The target was quercetin 2,3-dioxygenase from Ignavibacteria, possibly a single domain of it.

Target sequence: MINIIKSNQRGRTKIEWLNSFHSFSFSEYFDRERMQFGPLRVLNEDFISPTGGFPTHPHKNMEIITYVLQGALEHRDSTGTHSIINAGDLQKMTAGKGVFHSEFNPSGVEEVHLFQIWITPDQADLTPSYEQITLFKDERTNKLQLVASNQKSEGRIFISQNVDLYLANLEKESEIKYKIRNGRGVFIHTISGEFFLGDALLSQGDAVEISAENEVTFSAKSDTELMLFDVKI

Starting minibinder: MFFFGLSKEQEELLEEYLEKADEIERLIKEGREDEAFEVYREYVEVIAKTSKSYKKDSAEIFVGDDILMKARLIKDKRYNR

This is the structural model for those sequences.
Amino acid sequence: MINIIKSNQRGRTKIEWLNSFHSFSFSEYFDRERMQFGPLRVLNEDFISPTGGFPTHPHKNMEIITYVLQGALEHRDSTGTHSIINAGDLQKMTAGKGVFHSEFNPSGVEEVHLFQIWITPDQADLTPSYEQITLFKDERTNKLQLVASNQKSEGRIFISQNVDLYLANLEKESEIKYKIRNGRGVFIHTISGEFFLGDALLSQGDAVEISAENEVTFSAKSDTELMLFDVKI
Amino acid sequence: MFFFGLSKEQEELLEEYLEKADEIERLIKEGREDEAFEVYREYVEVIAKTSKSYKKDSAEIFVGDDILMKARLIKDKRYNR
């Protein structure tokens, strides 16, 4: 089954300092048919104004991942971590038994553009922890780079869930064929550009949910950045 | 545990969140959905108290927590039956 979600079908929060698009139910956006895809619970695309941000708030039993595309995000949490997440960084906070954190745009002049991702963990009440890595585009040009998984490796974020997160930067006409293991689903989000999935065209902000398929083939119509979640369903 | 930038009152309210979240999750696992929903209503009051220290819009962002969404889904099922 292939389910295309157009960008304009996303929930939206627009306030003084935040323009956010929700791929799943979040905040005041509620759709009982859009709660999650396997353990993928949240995929928010956030634009945060200079000096804006989320004041201190709690999380429990969630793997929380941030990918910054432009600008920077300042993170502080109750475990004592204080960090700046720059464009090209991938960051994960394990909330586990409980954590408080804040997230602010530290710039007085530039907007930050980021994705925030929530993955439901495979084990409750883990010890809270923090991990951050810097990613490089040439490691994912015309190929999928595994950037987060439940297998520890250098240059990769560890998440406590059977999820593989890939990033890719595809040049025009580049093609990827991805084999889907039995019992798995795939969620692809278009960060920028456009790509074909069969006859369907996905443009910036569009996503596709894929279940009960053995493989998918997608090809860039233009220079494209995308993220791919391979999850147990 | 000391958390930088929070008042003692704010820390106590956030610790109460962890207790509410545990209670809601336990009740859901035990199939006690009515009781979980009542704890959720009480938790919304805790968030409202906390938001007095923040902009109104910041308080709305907090209610996007996964536990709150699970409780809201329970409410939706009851009203759509």

All structures and changes in binding described here were predicted by computation, not measured.

## Variant 1: Glu60→Asp and Asp66→Val

Consider Glu60→Asp in the binder's third helix, together with Asp66→Val in its fourth. The pair was predicted to hurt binding. Glu60 had made a backbone hydrogen bond to target Ser27, and Asp66 a salt bridge with target Arg41, which valine cannot form. The variant could not be placed reliably on the target, and neither change could be blamed alone. The starting design remained the incumbent, the best so far.

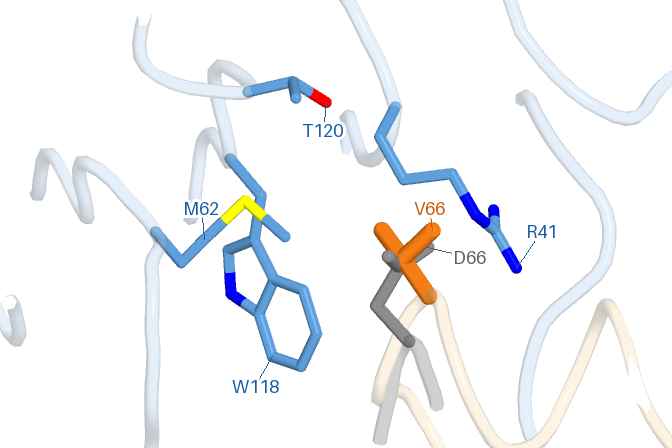
Asp66→Val near target Arg41, Met62 and Trp118, with the old side chain gray, the new one orange and target residues blue. Dashes in these pictures mark polar contacts in a single prediction; some don't hold up in repeat predictions, and the text doesn't count them.

## Variant 2: Ile61→Leu

The effect of Ile61→Leu on predicted binding was roughly neutral. In the third helix, isoleucine had rested against target Phe54, whereas leucine met target Thr13. Moving the branch point of this hydrophobic side chain apparently traded one contact for another of similar worth. The incumbent kept Ile61.

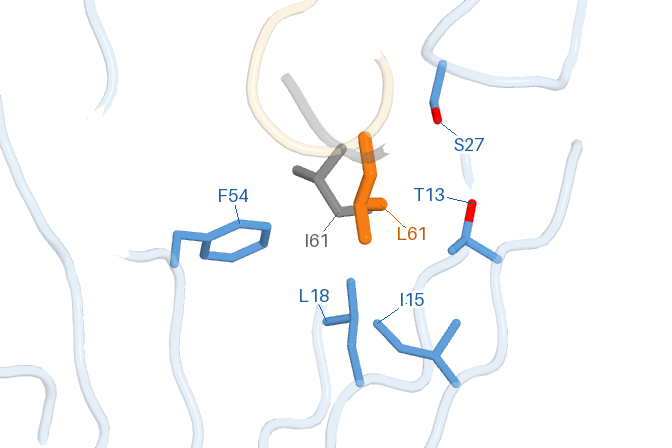
Ile61→Leu among target Thr13, Ile15 and Phe54.

## Variant 3: Asp22→Asn and Lys55→Glu

Grafting Asp22→Asn and Lys55→Glu onto the incumbent loosened its predicted grip, leaving no dependable model of the complex. Asp22, in the first helix, had formed a salt bridge with target Lys60, while the binder's loop residue Lys55 had no lasting contact. Neutralizing the aspartate was a plausible cause, but the charge reversal at position 55 could also have mattered. Both changes were dropped.

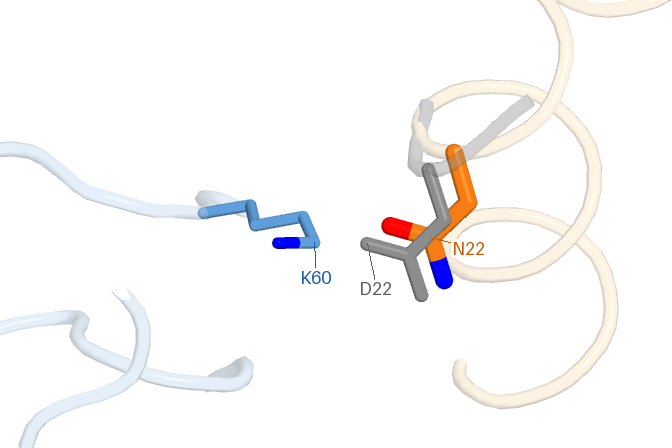
Asp22→Asn beside target Lys60.

## Variant 4: Asp76→Ala

When introduced into the binder's fourth helix, Asp76→Ala had little effect on predicted binding. Alanine preserved the contact with target Phe30 but gave up the salt bridge to target Arg32. That bridge seemed to contribute little, as often happens when water competes for the charges. With nothing gained, Asp76 stayed.

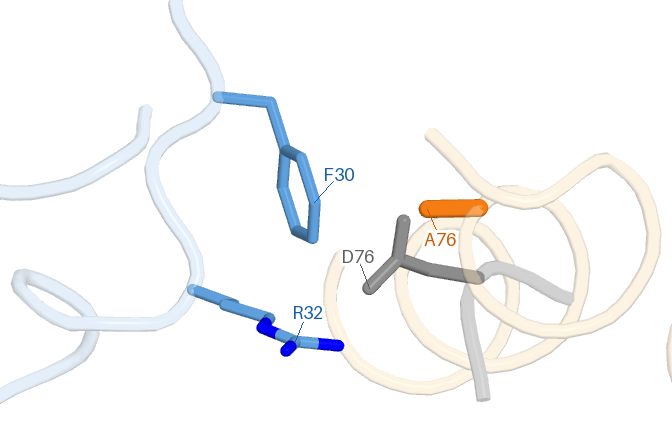
Asp76→Ala beside target Phe30 and Arg32.

## Variant 5: Leu6→Lys

Leu6→Lys probably left the binder holding the target less tightly, as computed. Leucine, in the binder's opening loop, had only grazed target Thr56 and Phe100, yet with lysine no trustworthy binding arrangement emerged. A charge may have been unwelcome by this largely nonpolar patch, though such faint contacts hardly explained the result. Leu6 was retained.

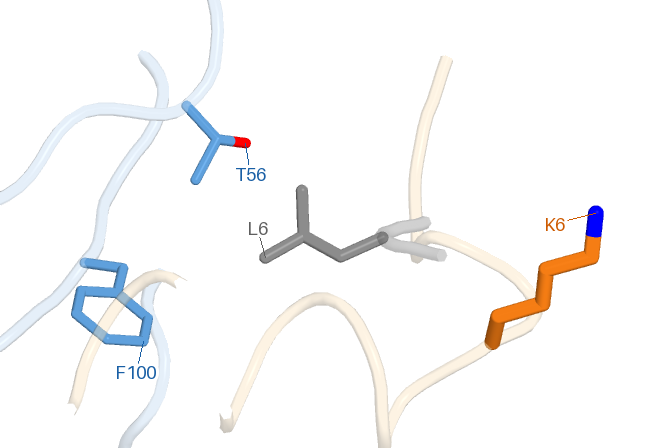
Leu6→Lys near target Thr56 and Phe100, with the variant laid onto the earlier design's pose.

## Variant 6: Leu18→Val and Thr50→Ile

Next came Leu18→Val in the first helix and Thr50→Ile in the second. Together they were predicted to help binding. Leu18 had lain against target Lys60 and Phe100, and the shorter valine met Pro58 and Phe100 instead. Position 50 made no persistent target contact before or after.

The binder also shifted, bringing its Glu60 against target Ile15 and Trp17, and its Met69 against target Met35. Valine may have allowed a better seating, or isoleucine may have acted through the binder's own fold. The credit could not be divided, and both changes entered the new incumbent.

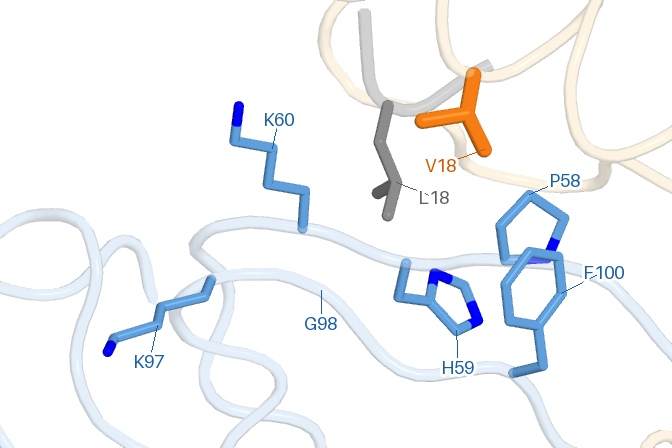
Leu18→Val near target Pro58, Lys60 and Phe100.

## Variant 7: Phe3→Tyr

The effect of Phe3→Tyr on computed binding was detrimental. Phenylalanine, in the opening loop, had leaned on target Phe100, but tyrosine found no stable contact. Binder Phe62 also lost touch with target His57. The added hydroxyl may have been too polar or too bulky for this spot, and the incumbent kept Phe3.

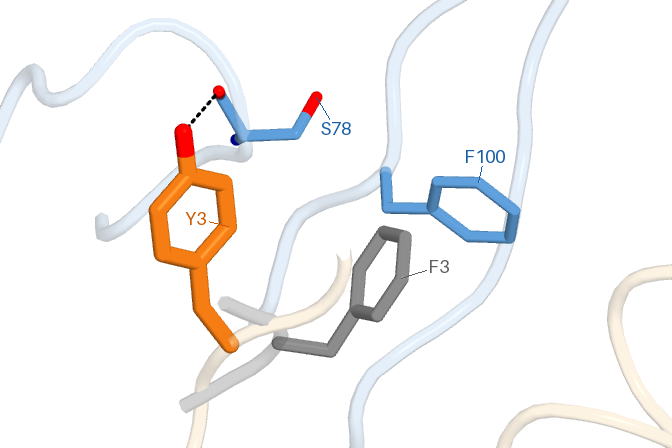
Phe3→Tyr beside target Ser78 and Phe100.

## Variant 8: Phe4→Pro and Val18→Leu

Adding Phe4→Pro and Val18→Leu to the incumbent weakened its predicted hold. Proline in the opening loop lost the contact that Phe4 had made with target Arg76. The restored leucine still touched target Phe100 but exchanged Pro58 for Gly98.

Binder Leu14 gained contacts with target His57 and Pro58, but binder Lys56 left target Pro55, Glu60 left target Trp17, and Arg72 lost a salt bridge to target Glu28. Either change could have caused this rearrangement, and neither was kept.

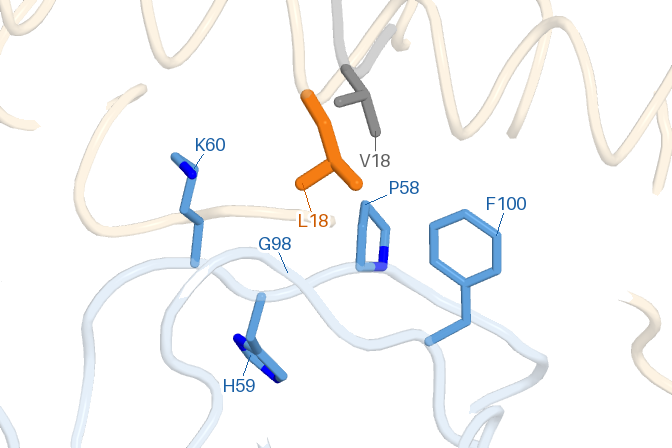
Val18→Leu near target Pro58, Gly98 and Phe100.

## Variant 9: Asp66→Pro

Once placed in the fourth helix, Asp66→Pro impaired predicted binding. Proline kept the contact with target Met62 and added Trp118, but the salt bridge to target Arg41 disappeared, as did binder Met69's contact with that arginine. Nonpolar contact seemed a poor substitute for the charge pair, and proline may also have strained the backbone. Asp66 stayed.

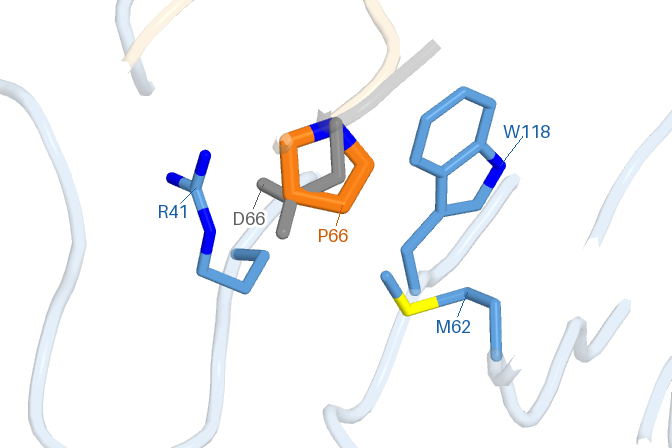
Asp66→Pro among target Arg41, Met62 and Trp118.

## Variant 10: Val63→Arg

In all likelihood, Val63→Arg left the modelled binder less tightly attached. Valine, in the loop between the third and fourth helices, had no consistent target contact. Arginine reached target Phe26 and Phe54, formed salt bridges with Asp46 and Glu103, and hydrogen-bonded to Gln116.

However, binder Val18 parted from target Phe100, Phe62 from target His57, and Met69 from target Arg41. Accommodating the long, charged side chain apparently cost more across the interface than it earned locally. The incumbent was unchanged.

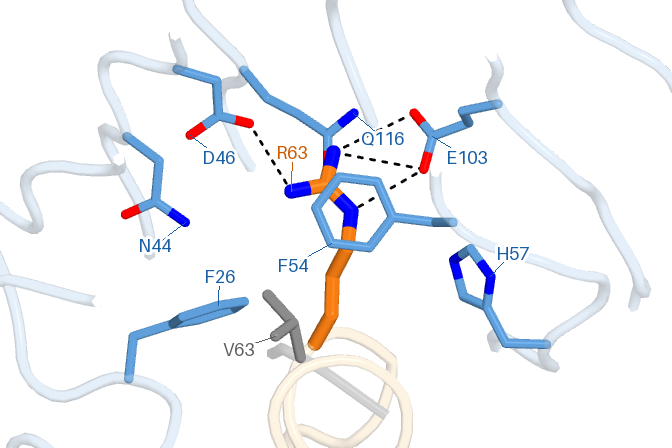
Val63→Arg among target Phe26, Asp46, Phe54, Glu103 and Gln116.

## Variant 11: Ala59→Pro and Met69→Gln

Take Ala59→Pro in the third helix and Met69→Gln in the fourth. The combination was expected to hurt binding. Proline lost alanine's light touch on target Ser27. Methionine had spread across target Ser25, Phe26, Ser27, Met35 and Arg41. Glutamine stayed against Ser25 and Phe26 and hydrogen-bonded to the Ser27 backbone, but relinquished Met35 and Arg41.

Binder Glu60 also left target Ile15 and Trp17 and approached the like-charged target Glu28, while binder Lys56 left target Pro55. Reduced hydrophobic contact or a proline-distorted helix could each have been responsible. Both changes were discarded.

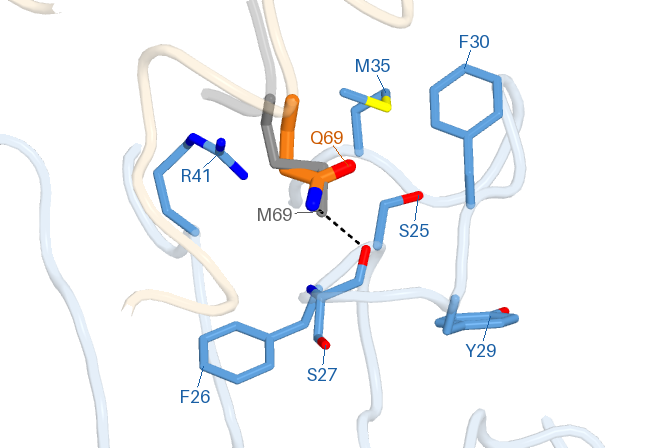
Met69→Gln near target Ser25, Phe26, Ser27 and Met35.

## Variant 12: Asp65→Gly

The computed effect of Asp65→Gly on binding was about neutral. At this loop position, either residue merely brushed target Trp118. Binder Asp57 and Ser58 took up contacts with target Ile15 and Pro55, respectively, while binder Glu60 released Ile15 and Trp17, and Lys56 released Pro55. The exchanges seemed to balance, and Asp65 remained.

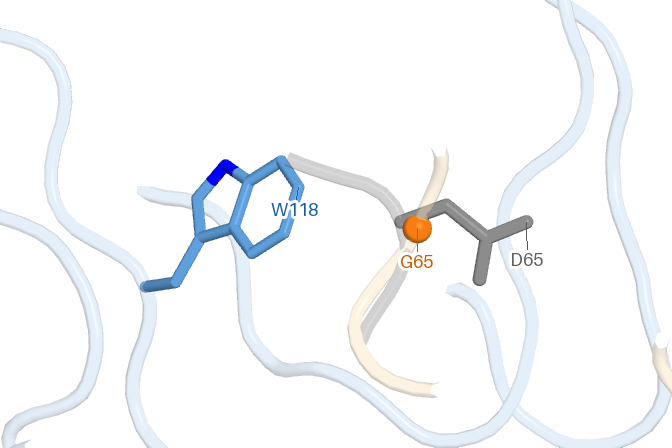
Asp65→Gly beside target Trp118.

## Variant 13: Asp66→Tyr

Grafting Asp66→Tyr onto the incumbent's fourth helix loosened its modelled grip. Tyrosine lay against target Arg41 but could not replace aspartate's salt bridge, and it lost the contact with target Met62. Farther away, binder Leu14 gained target Pro58 while Val18 lost target Phe100. As with proline, the missing negative charge was a likely cause. The change was set aside.

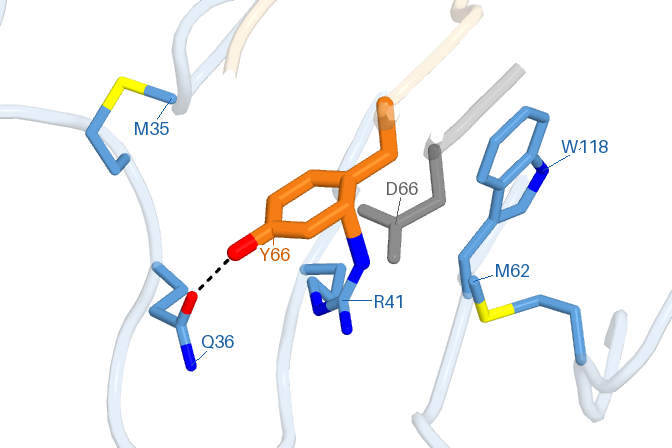
Asp66→Tyr near target Arg41, Met62 and Trp118.

## Variant 14: Val18→Phe

When introduced into the first helix, Val18→Phe impaired binding in the prediction. The ring retained valine's contacts with target Pro58 and Phe100 and added His59, Lys60 and Gly98, while binder Leu14 also reached Pro58.

Yet binder Lys56 lost target Pro55, Glu60 lost target Ile15 and Trp17, and Asp57 came near the like-charged target Glu16. Extra bulk probably disturbed the binder's seating, a reading consistent with both comparisons between leucine and valine here. Val18 was kept.

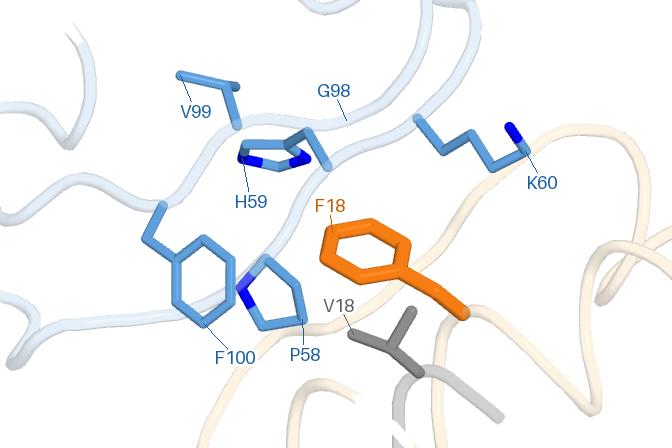
Val18→Phe among target Pro58, His59, Lys60, Gly98 and Phe100.

## Variant 15: Asp66→Glu

Going by the prediction, Asp66→Glu left the binder gripping the target more tightly. Glutamate preserved the fourth helix's salt bridge with target Arg41 and contacted Trp118 in place of Met62. Binder Met69 gained target Phe30 and lost Arg41, and binder Phe62 lost target His57.

Unlike valine, proline and tyrosine, glutamate retained the negative charge, and its extra methylene may have provided a better reach. This variant became the incumbent.

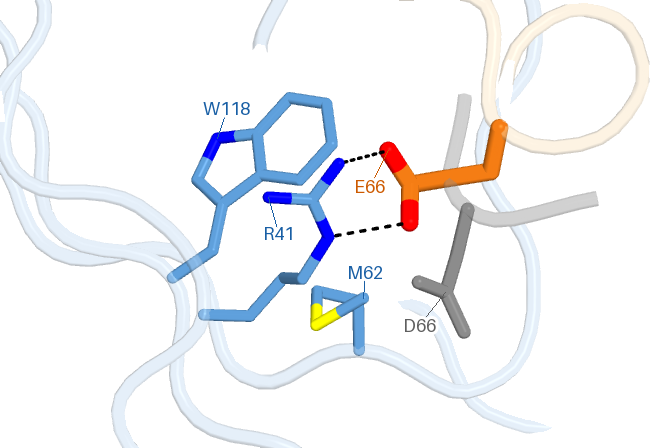
Asp66→Glu among target Arg41, Met62 and Trp118.

## Variant 16: Val63→Gly

Now consider Val63→Gly, in the loop before the fourth helix. It was predicted to help binding. In the current incumbent, valine rested against target Phe26 and Phe54. Glycine surrendered those contacts but formed a backbone hydrogen bond to target Ser27. Binder Phe62 regained target His57, and binder Arg72 moved its hydrogen bond from the backbone of target Ser27 to that of Glu28.

Together with the arginine result, this suggested that the loop benefited more from room and flexibility than from side-chain contacts. Gly63 was carried forward.

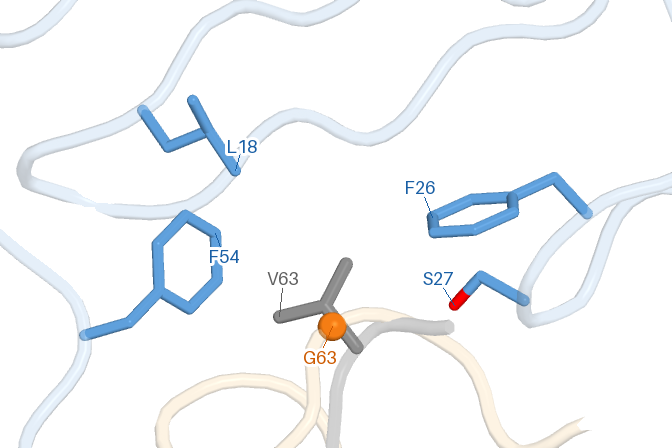
Val63→Gly near target Phe26, Ser27 and Phe54.

## What the target wanted from a binder

The best design overall combined Leu18→Val, Thr50→Ile, Asp66→Glu and Val63→Gly. Its interface was modelled with confidence, and its predicted binding was far better than the starting design's.

Final sequence: MFFFGLSKEQEELLEEYVEKADEIERLIKEGREDEAFEVYREYVEVIAKISKSYKKDSAEIFGGDEILMKARLIKDKRYNR

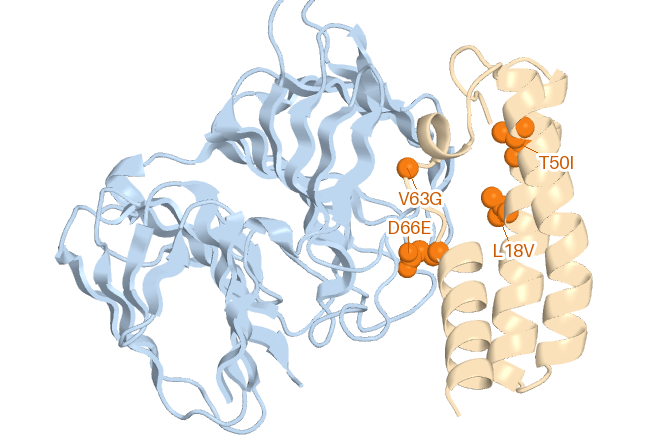
The final complex, with the target pale blue, the binder pale orange and side chains that differ from the start as orange spheres.

The predictions favored nonpolar side chains around target Pro58 and Phe100, a patch covered by binder Phe3, Leu14, Tyr17 and Val18. Phenylalanine outdid tyrosine at position 3, and compact valine outdid phenylalanine at 18. Nearby, binder Asp22 paired with target Lys60, although its value was never isolated.

In the middle of the interface, binder Tyr54, Lys56, Ile61 and Phe62 lined the target stretch from Pro55 to Pro58, and binder Glu60 met target Ile15 and Trp17. Glycine was preferred at position 63, where its backbone bonded to target Ser27. At position 66, the predictions favored an acid facing target Arg41, with glutamate ahead of aspartate. Binder Met69, Arg72 and Leu73 covered the surface around target Phe30 and Met35. Positions 61, 65 and 76 each tolerated the substitution tried.

The predictions argued against lysine at binder position 6, uncharged residues at 66, and large side chains at 18 or 63, whose added contacts came with losses elsewhere.